Biochemist: The target is a capsular polysaccharide assembling protein CapF C-terminal domain-containing protein from the Microgenomates group: MKPALLNPTYIRRDKRGDFFEMLNGSNWENLSYGKMKKGAVIGNHYHKKTYVFFFILSGSATVVTLNVKTSAGDSFTLSDNEGIWFEPYVTHAVVFKKESMFLMGKSIAYDKDNPDTYEYMVVEGK

The starting binder is a nanobody, numbered sequentially along its chain: QVQLVESGGGLVQPGRSLRLSCAASGYPLSKFWNAWYRQAPGKQRELVASILDEDFIDYADSVKGRFTISRDNGKNTVYLQMNSLKPEDTAVYYCNVNANGYWGQGTQVTVSS

Backbone model:
């Protein structure tokens, strides 16, 4: 990839924090980063085709996972420079333990008509 | 086999206290999100209190200041201390791990007369 200054292709601002989409349609066809407040919960879904790389740039989060086919679950704490890979059919929730920055890569570009995202809650937010 | 067993429910007068317990076997509660839900007759189940760790504990607005969730990792048990009980707290209370994961059978709490 050539070095270039890029603007976010999508910005969502809400009470949990800010989300920036930086790249859409490459081999990692979606590349995003964000900053989340303590106590924010994101995810609670799985994908049928999409692989997700999730990486804490700074901060800390607990990640709760459940494979919806096997019911196997686990949890992980991520801190600075630690990441996790989500395979298809693994529902996941990321619970931020403090103000954090993260980077996320997805193998498939977002398609609003067929987003490959299926809600399956493992941590209920307030 | 994972089992969650709630206890501590009962009939009490308004203003009194109860402590619910949920003992888990076959599953270490300390690694996961634990919650108490309740369901009154004819109403949807609602989240009452939840705990992931000491830094992530939440309560429904209707119970804040009255209810306290806690966990004893040595006994693999999560608790709900319910103070200043009101008739609107009447419900079946359920212990849960991982939201759509494991559920107990429930314990009845009745606050009346």
């Amino acid at each position: 990839m050539k070095p270039a200054l890029l603007n976010p292709t999508y910005i969502r601002r809400d009470k949990r924090g800010d989300f920036f989409e930086m790249l859409n349609g490459s081999n990692w066809e979606n590349l995003s980063y964000g900053k989340m407040k303590k106590g924010a919960v994101i995810g609670n879904h799985y994908h049928k085709k999409t692989y997700v790389f999730f990486f804490i740039l700074s901060g800390s989060a607990t990640v709760v996972t459940l494979n919806v086919k096997t019911s196997a679950g686990d949890s992980f704490t991520l801190s600075d420079n630690e990441g996790i890979w989500f395979e298809p059919y693994v529902t996941h929730a990321v619970v931020f333990k403090k103000e954090s920055m993260f980077l996320m890569g997805k193998s498939i570009a977002y398609d609003k008509d067929n987003p490959d995202t299926y809600e399956y809650m493992v941590v209920e937010g307030k | 086999q994972v089992q969650l067993v709630e206890s501590g429910g009962g009939l009490v007068q308004p203003g009194r206290s109860l402590r619910l317990s949920c003992a888990a076997s076959g599953y270490p509660l300390s690694k996961f999100w634990n919650a108490w839900y309740r369901q009154a007759p004819g109403k949807q189940r609602e989240l009452v209190a939840s705990i992931l760790d000491e830094d992530f504990i939440d309560y429904a607005d209707s119970v804040k200041g009255r209810f306290t969730i806690s966990r004893d990792n040595g006994k693999n048990t999560v608790y709900l201390q319910m103070n200043s009980l009101k008739p609107e707290d009447t419900a079946v209370y359920y212990c849960n791990v991982n939201a759509n994961g494991y559920w107990g059978q429930g314990t009845q709490v009745t606050v009346s007369s």

Where do they meet?

Structural biologist: On several target strands and the loop from Tyr120 to Lys126. The binder's CDR1 lies against target residues Gly73 to Ser75 and reaches that loop, CDR2 covers target Val95 and Lys97, and CDR3 runs beside target Tyr120 to Val122. All structures and binding effects here are model predictions, and experiments might show otherwise.

Biochemist: Call the best design so far the template. What does Asn100Asp do to it?

Structural biologist: Asn100 in CDR3 rests against target Tyr120 and hydrogen-bonds to the Met121 backbone. The mutation is predicted to be deleterious. The mutant cannot be placed reliably on the target, so contacts offer no explanation.

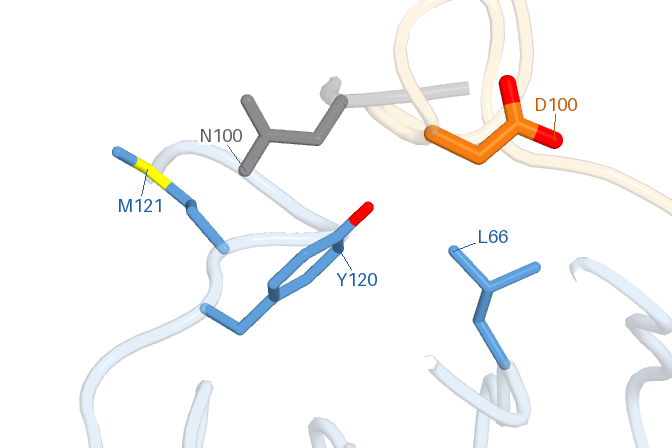
Asn100Asp overlaid on the template's pose, with the old side chain gray, the new one orange, and target Leu66, Tyr120 and Met121 blue. These views use one predicted model apiece and draw its polar contacts as dashes; the text counts only contacts that most of the models share.

Biochemist: What about Trp33Leu?

Structural biologist: Trp33 in CDR1 lies against target Val123 and Glu124. Leucine is predicted to be deleterious, and the binder's position becomes uncertain. The smaller side chain probably cannot cover the loop as the broad indole ring does.

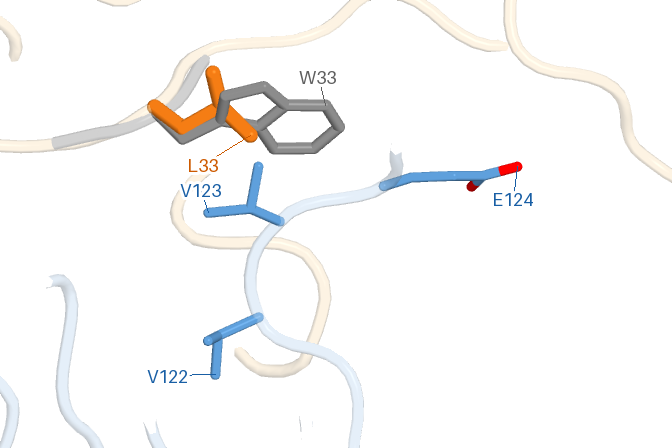
Trp33Leu overlaid on the template's pose, beside target Val122, Val123 and Glu124.

Biochemist: And Ala99Ile?

Structural biologist: Ala99 in CDR3 touches target Met121 and Val122. This mutation is predicted to be beneficial and enters the template. Isoleucine also reaches target Val123 and Glu124. In this setting, the wider packing seems to outweigh a lost hydrogen bond between framework Tyr37 and target Glu124.

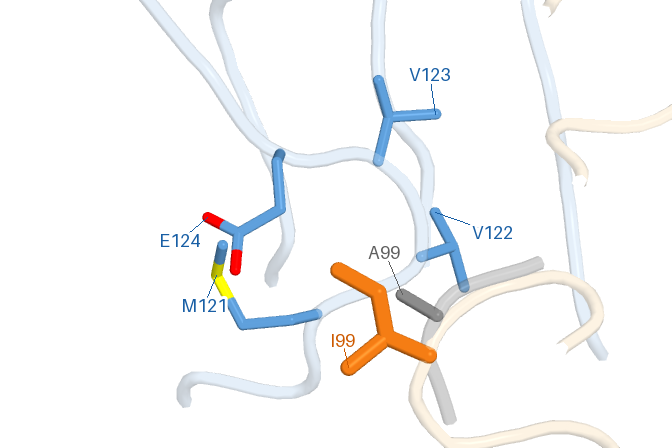
Ala99Ile with target residues Met121 to Glu124.

Biochemist: How does Lys31Arg + Phe32Met fare?

Structural biologist: In CDR1, Lys31 leans on target Ser75 and hydrogen-bonds to it through its own backbone, while Phe32 covers target Gly73 and Asp74. The pair is predicted to be beneficial, and both are carried forward. Arg31 trades the packing for a hydrogen bond to the Ser75 backbone, Met32 keeps phenylalanine's neighbors, and binder Tyr37 regains its bond to target Glu124. Added hydrogen bonding may explain the gain, but neither mutation can be credited alone.

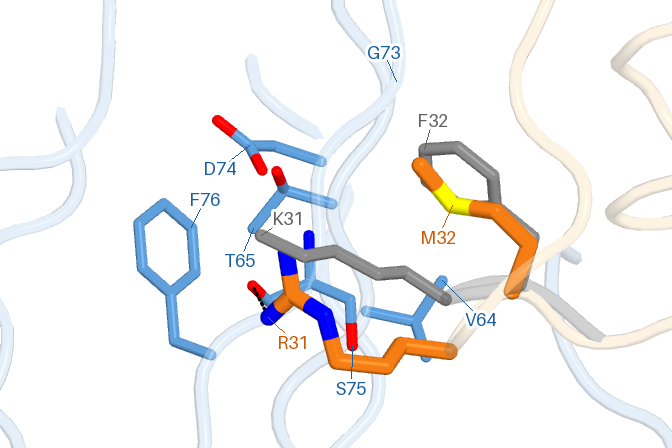
Lys31Arg + Phe32Met near target Val64, Gly73, Asp74 and Ser75.

Biochemist: What does Asn100Asp do on this template?

Structural biologist: Asn100 still contacts target Tyr120 and the Met121 backbone. Here the change is predicted to be strongly deleterious. Yet aspartate keeps those contacts, adds packing on Met121 and a backbone hydrogen bond to Tyr120, and binder Tyr102 bonds to target Ser71. The contacts don't explain the result.

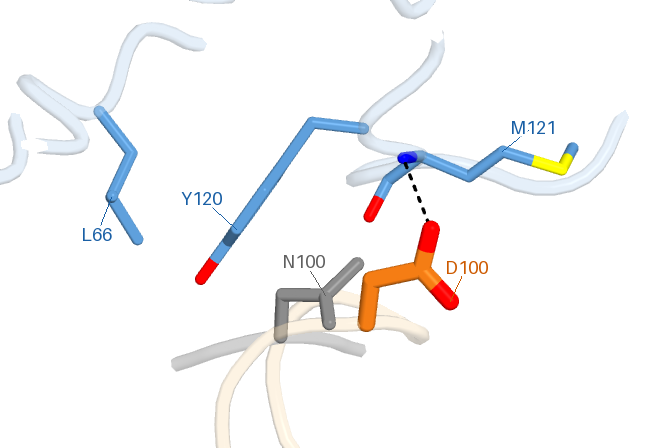
Asn100Asp with target Leu66, Tyr120 and Met121.

Biochemist: Take Tyr27Leu + Arg31His + Trp33Tyr + Gly101Phe.

Structural biologist: In CDR1, Tyr27 and Arg31 hydrogen-bond to the target backbone at Gly73 and Ser75, respectively, and Trp33 covers target Val123 and Glu124. Gly101 in CDR3 just grazes target Leu66. The combination is predicted to be strongly deleterious, with no dependable arrangement of the complex. Shortening these CDR1 side chains could remove anchors, though the added bulk at 101 might also matter.

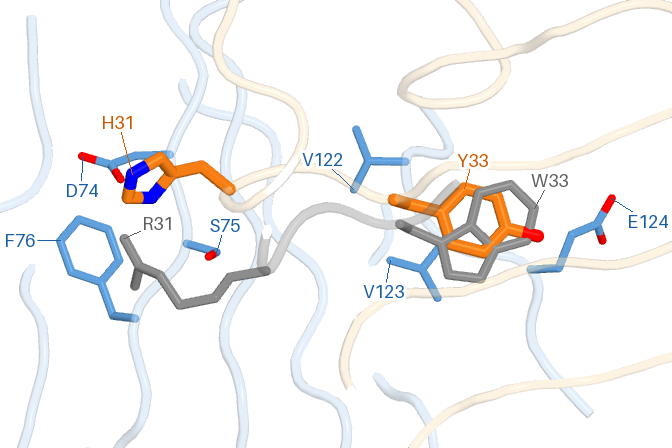
Arg31His + Trp33Tyr with target Asp74, Ser75, Val123 and Glu124.

Biochemist: What happens with Asn98Leu?

Structural biologist: Asn98 in CDR3 sits against target Val122. Leucine is predicted to be beneficial and joins the template. It touches the same valine, while binder Phe56 loses contact with target Gly39. A hydrocarbon side chain probably suits this nonpolar spot better than an amide, which pays to shed its water.

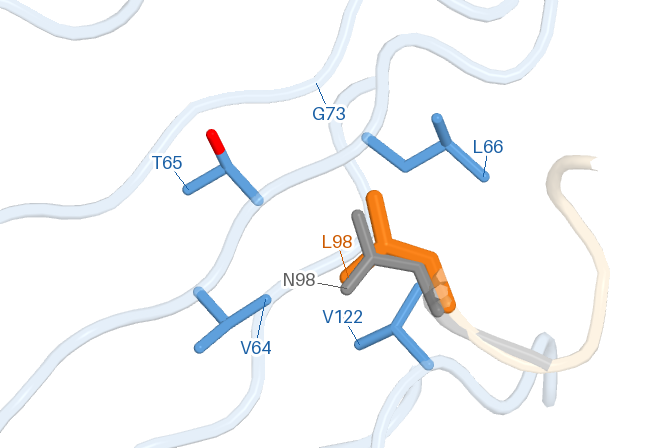
Asn98Leu among target Val64, Leu66 and Val122.

Biochemist: And Tyr27Leu + Phe56Ala + Leu98Thr + Ile99Pro?

Structural biologist: Tyr27 bonds to target Gly73, and Phe56 in CDR2 meets target Val41, Val95 and Val123. Leu98 touches target Val122, and Ile99 spans Met121 to Glu124. These mutations are predicted to be strongly deleterious together, and no trustworthy placement emerges. They likely strip away hydrophobic packing, and proline may distort CDR3.

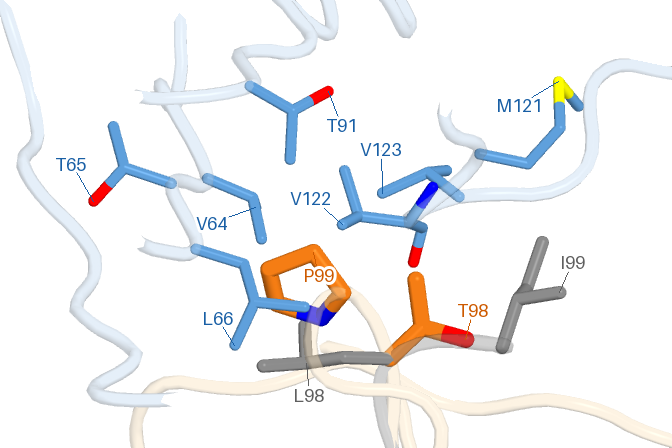
Leu98Thr + Ile99Pro overlaid on the template's pose, near target Val64, Leu66, Met121 and Val122.

Biochemist: How about Arg31Asp + Leu98Ala + Ile99Ala + Asn100Ala?

Structural biologist: Arg31 bonds to target Ser75, and the CDR3 residues line the target loop from Tyr120 to Glu124. The predicted effect is strongly deleterious, leaving the binding geometry unresolved. The alanines offer less surface, and Asp31 may be repelled by target Asp74, but these effects cannot be separated.

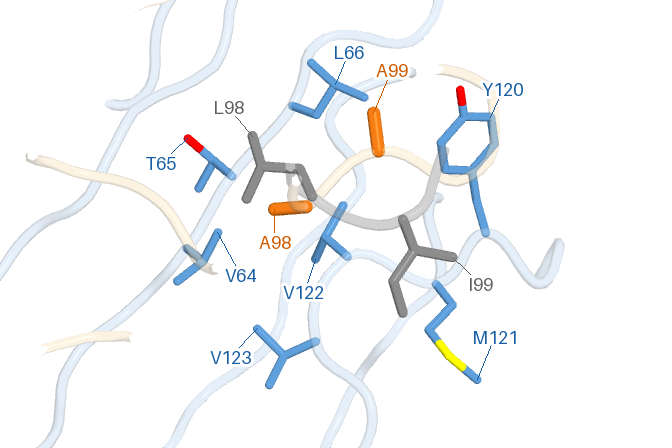
Leu98Ala + Ile99Ala with target Val64, Leu66 and Tyr120 to Val123.

Biochemist: Consider Tyr27Asn + Met32Asn + Ile99Arg + Asn100Tyr.

Structural biologist: Tyr27 and Met32 meet the target strand around Gly73, while Ile99 and Asn100 meet the loop around Met121. This set is predicted to be strongly deleterious. Its contacts are too uncertain to read, though polar or charged replacements at packing positions 32 and 99 are plausible causes.

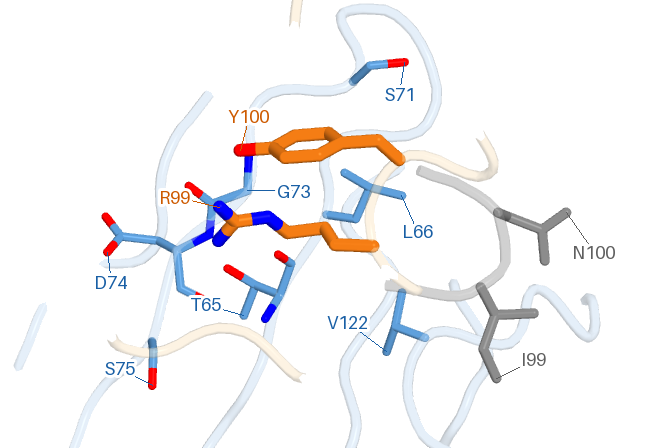
Ile99Arg + Asn100Tyr overlaid on the template's pose, with target Leu66, Ser71, Gly73 and Val122.

Biochemist: What comes of Ile99Ala + Asn100Asp + Gly101Ala + Tyr102Phe?

Structural biologist: All are in CDR3. Ile99 spans target Met121 to Glu124, Asn100 contacts target Tyr120 and Met121, Gly101 grazes target Leu66, and Tyr102 rests on target Ser71. Together they are predicted to be beneficial, and this mutant becomes the template. Ala99 retains only Met121 and Val122, Asp100 keeps asparagine's contacts and adds packing on Met121, Ala101 meets Tyr120, and Phe102 hardly reaches Ser71. Elsewhere, binder Asp55 gains a salt bridge to target Lys97, Arg31 another hydrogen bond to target Ser75, and Tyr37 packing on target Glu124, while Phe56 leaves target Val41 and Val123.

Since Asn100Asp alone is deleterious on earlier templates, and Ile99Ala undoes an earlier gain, their effects seem to depend on their neighbors, perhaps through a small shift in how the binder sits.

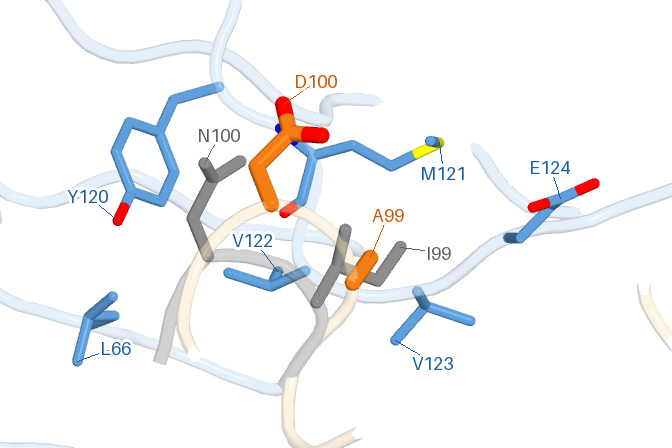
Ile99Ala + Asn100Asp beside target Leu66 and Tyr120 to Glu124.

Biochemist: And Tyr27Ile + Leu98Ile?

Structural biologist: Tyr27 now hydrogen-bonds to the target backbone at Ser71 and Gly73, and Leu98 touches target Val122. The pair is predicted to be strongly deleterious. Ile98 adds contact with target Val64 and Leu66, and new hydrogen bonds appear elsewhere, but Ile27 only brushes Gly73. Binder Arg31 also loses the template's salt bridge to target Asp74 and its side-chain bonds to Ser75. A loosened CDR1 may outweigh the gains, although neither mutation is isolated.

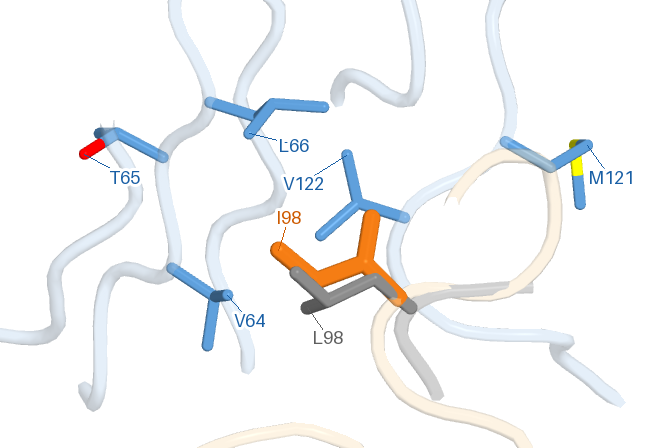
Leu98Ile with target Val64, Leu66 and Val122.

Biochemist: What about Tyr27Phe?

Structural biologist: That removes the hydroxyl bonding to target Ser71 and Gly73. It is predicted to be neutral, so the template keeps tyrosine. Phe27 settles against target Leu66 and Gly73, and binder Leu98 and Phe102 also reach Leu66. Arg31 exchanges its side-chain links to target Asp74 and Ser75 for a hydrogen bond to Thr77. New packing apparently offsets the lost polar contacts.

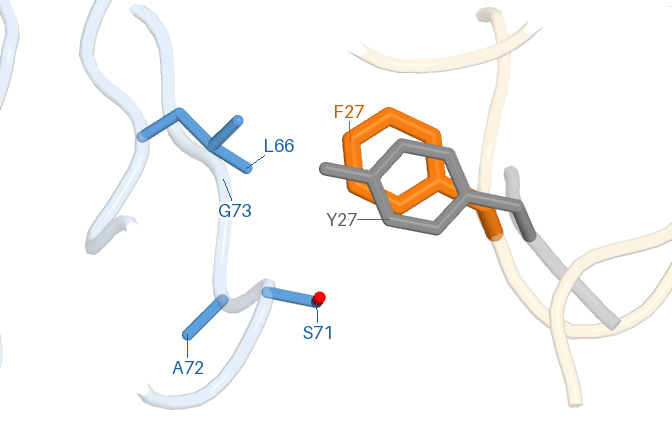
Tyr27Phe next to target Leu66, Ser71, Ala72 and Gly73.

Biochemist: How does Leu98Glu fare?

Structural biologist: Leu98 lies against target Val122. Glutamate is predicted to be strongly deleterious, and the mutant has no reliable position on the target. Burying a charge among nonpolar side chains is probably costly, consistent with leucine's advantage over asparagine.

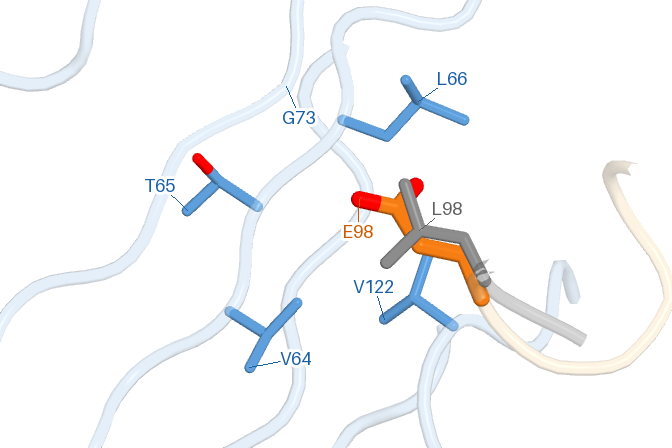
Leu98Glu among target Val64, Leu66 and Val122.

Biochemist: And Asp55Asn + Leu98Asn + Ala101Leu + Phe102Lys?

Structural biologist: Asp55 in CDR2 pairs with target Lys97, Leu98 meets target Val122, Ala101 touches target Tyr120, and Phe102 skims target Ser71. The combination is predicted to be strongly deleterious, with no well-defined complex. Removing the salt bridge's negative charge and making position 98 polar again could both contribute.

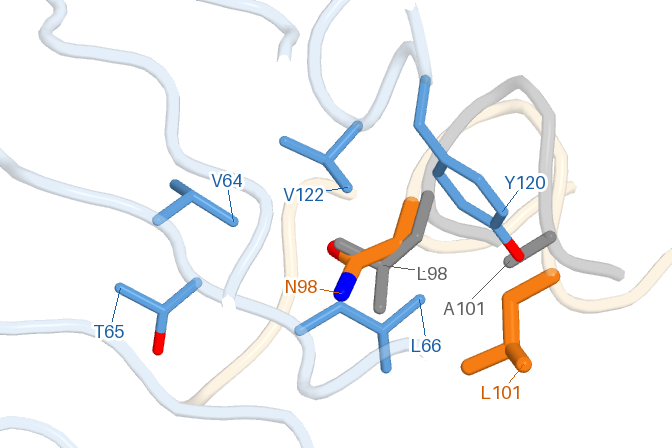
Leu98Asn + Ala101Leu with target Val64, Leu66, Tyr120 and Val122.

Biochemist: What does Ala99Val do?

Structural biologist: Ala99 touches target Met121 and Val122. Valine is predicted to be neutral, so alanine stays. Val99 extends to target Val123 and Glu124, but binder Ala101 loses contact with target Tyr120, and these changes may cancel.

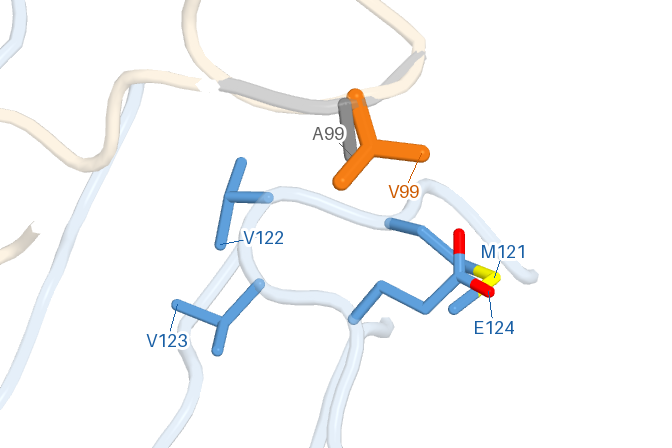
Ala99Val with target residues Met121 to Glu124.

Biochemist: Which design is best overall?

Structural biologist: The current template, which is predicted to be far better than the start and has a confidently modelled interface. It carries Lys31Arg + Phe32Met + Asn98Leu + Asn100Asp + Gly101Ala + Tyr102Phe: QVQLVESGGGLVQPGRSLRLSCAASGYPLSRMWNAWYRQAPGKQRELVASILDEDFIDYADSVKGRFTISRDNGKNTVYLQMNSLKPEDTAVYYCNVLADAFWGQGTQVTVSS

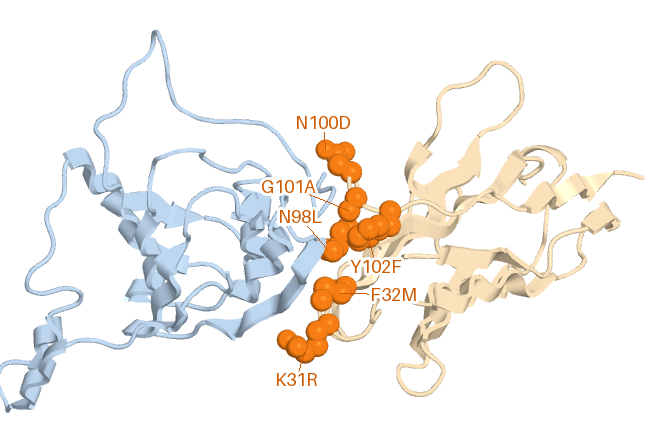
The final complex, with the target pale blue, the binder pale orange, and side chains that differ from the start as orange spheres.

Biochemist: So what does this target want from a binder?

Structural biologist: The predictions favor a CDR3 fitted along the target loop, with leucine at 98 against target Val122, a nonpolar residue at 99, and backbone pairing between position 100 and target Met121. Extra bulk at 99 helps only in some settings, and Asp100 is favored only in combination with Ala99, Ala101 and Phe102.

In CDR1, they favor tryptophan at 33 over target Val123 and Glu124, an aromatic ring at 27, and Arg31 with Met32 along target Gly73 to Ser75. Framework Tyr37 and Leu47 support the contact with target Glu124. In CDR2, nonpolar Leu52 and Phe56 cover target Val95, and acidic Asp55 faces target Lys97, though no mutant isolates these framework or CDR2 roles.

The predictions argue against polar or charged residues at 98, leucine at 33, Asn100Asp on its own, and replacing anchors in CDR1 and CDR3 at once.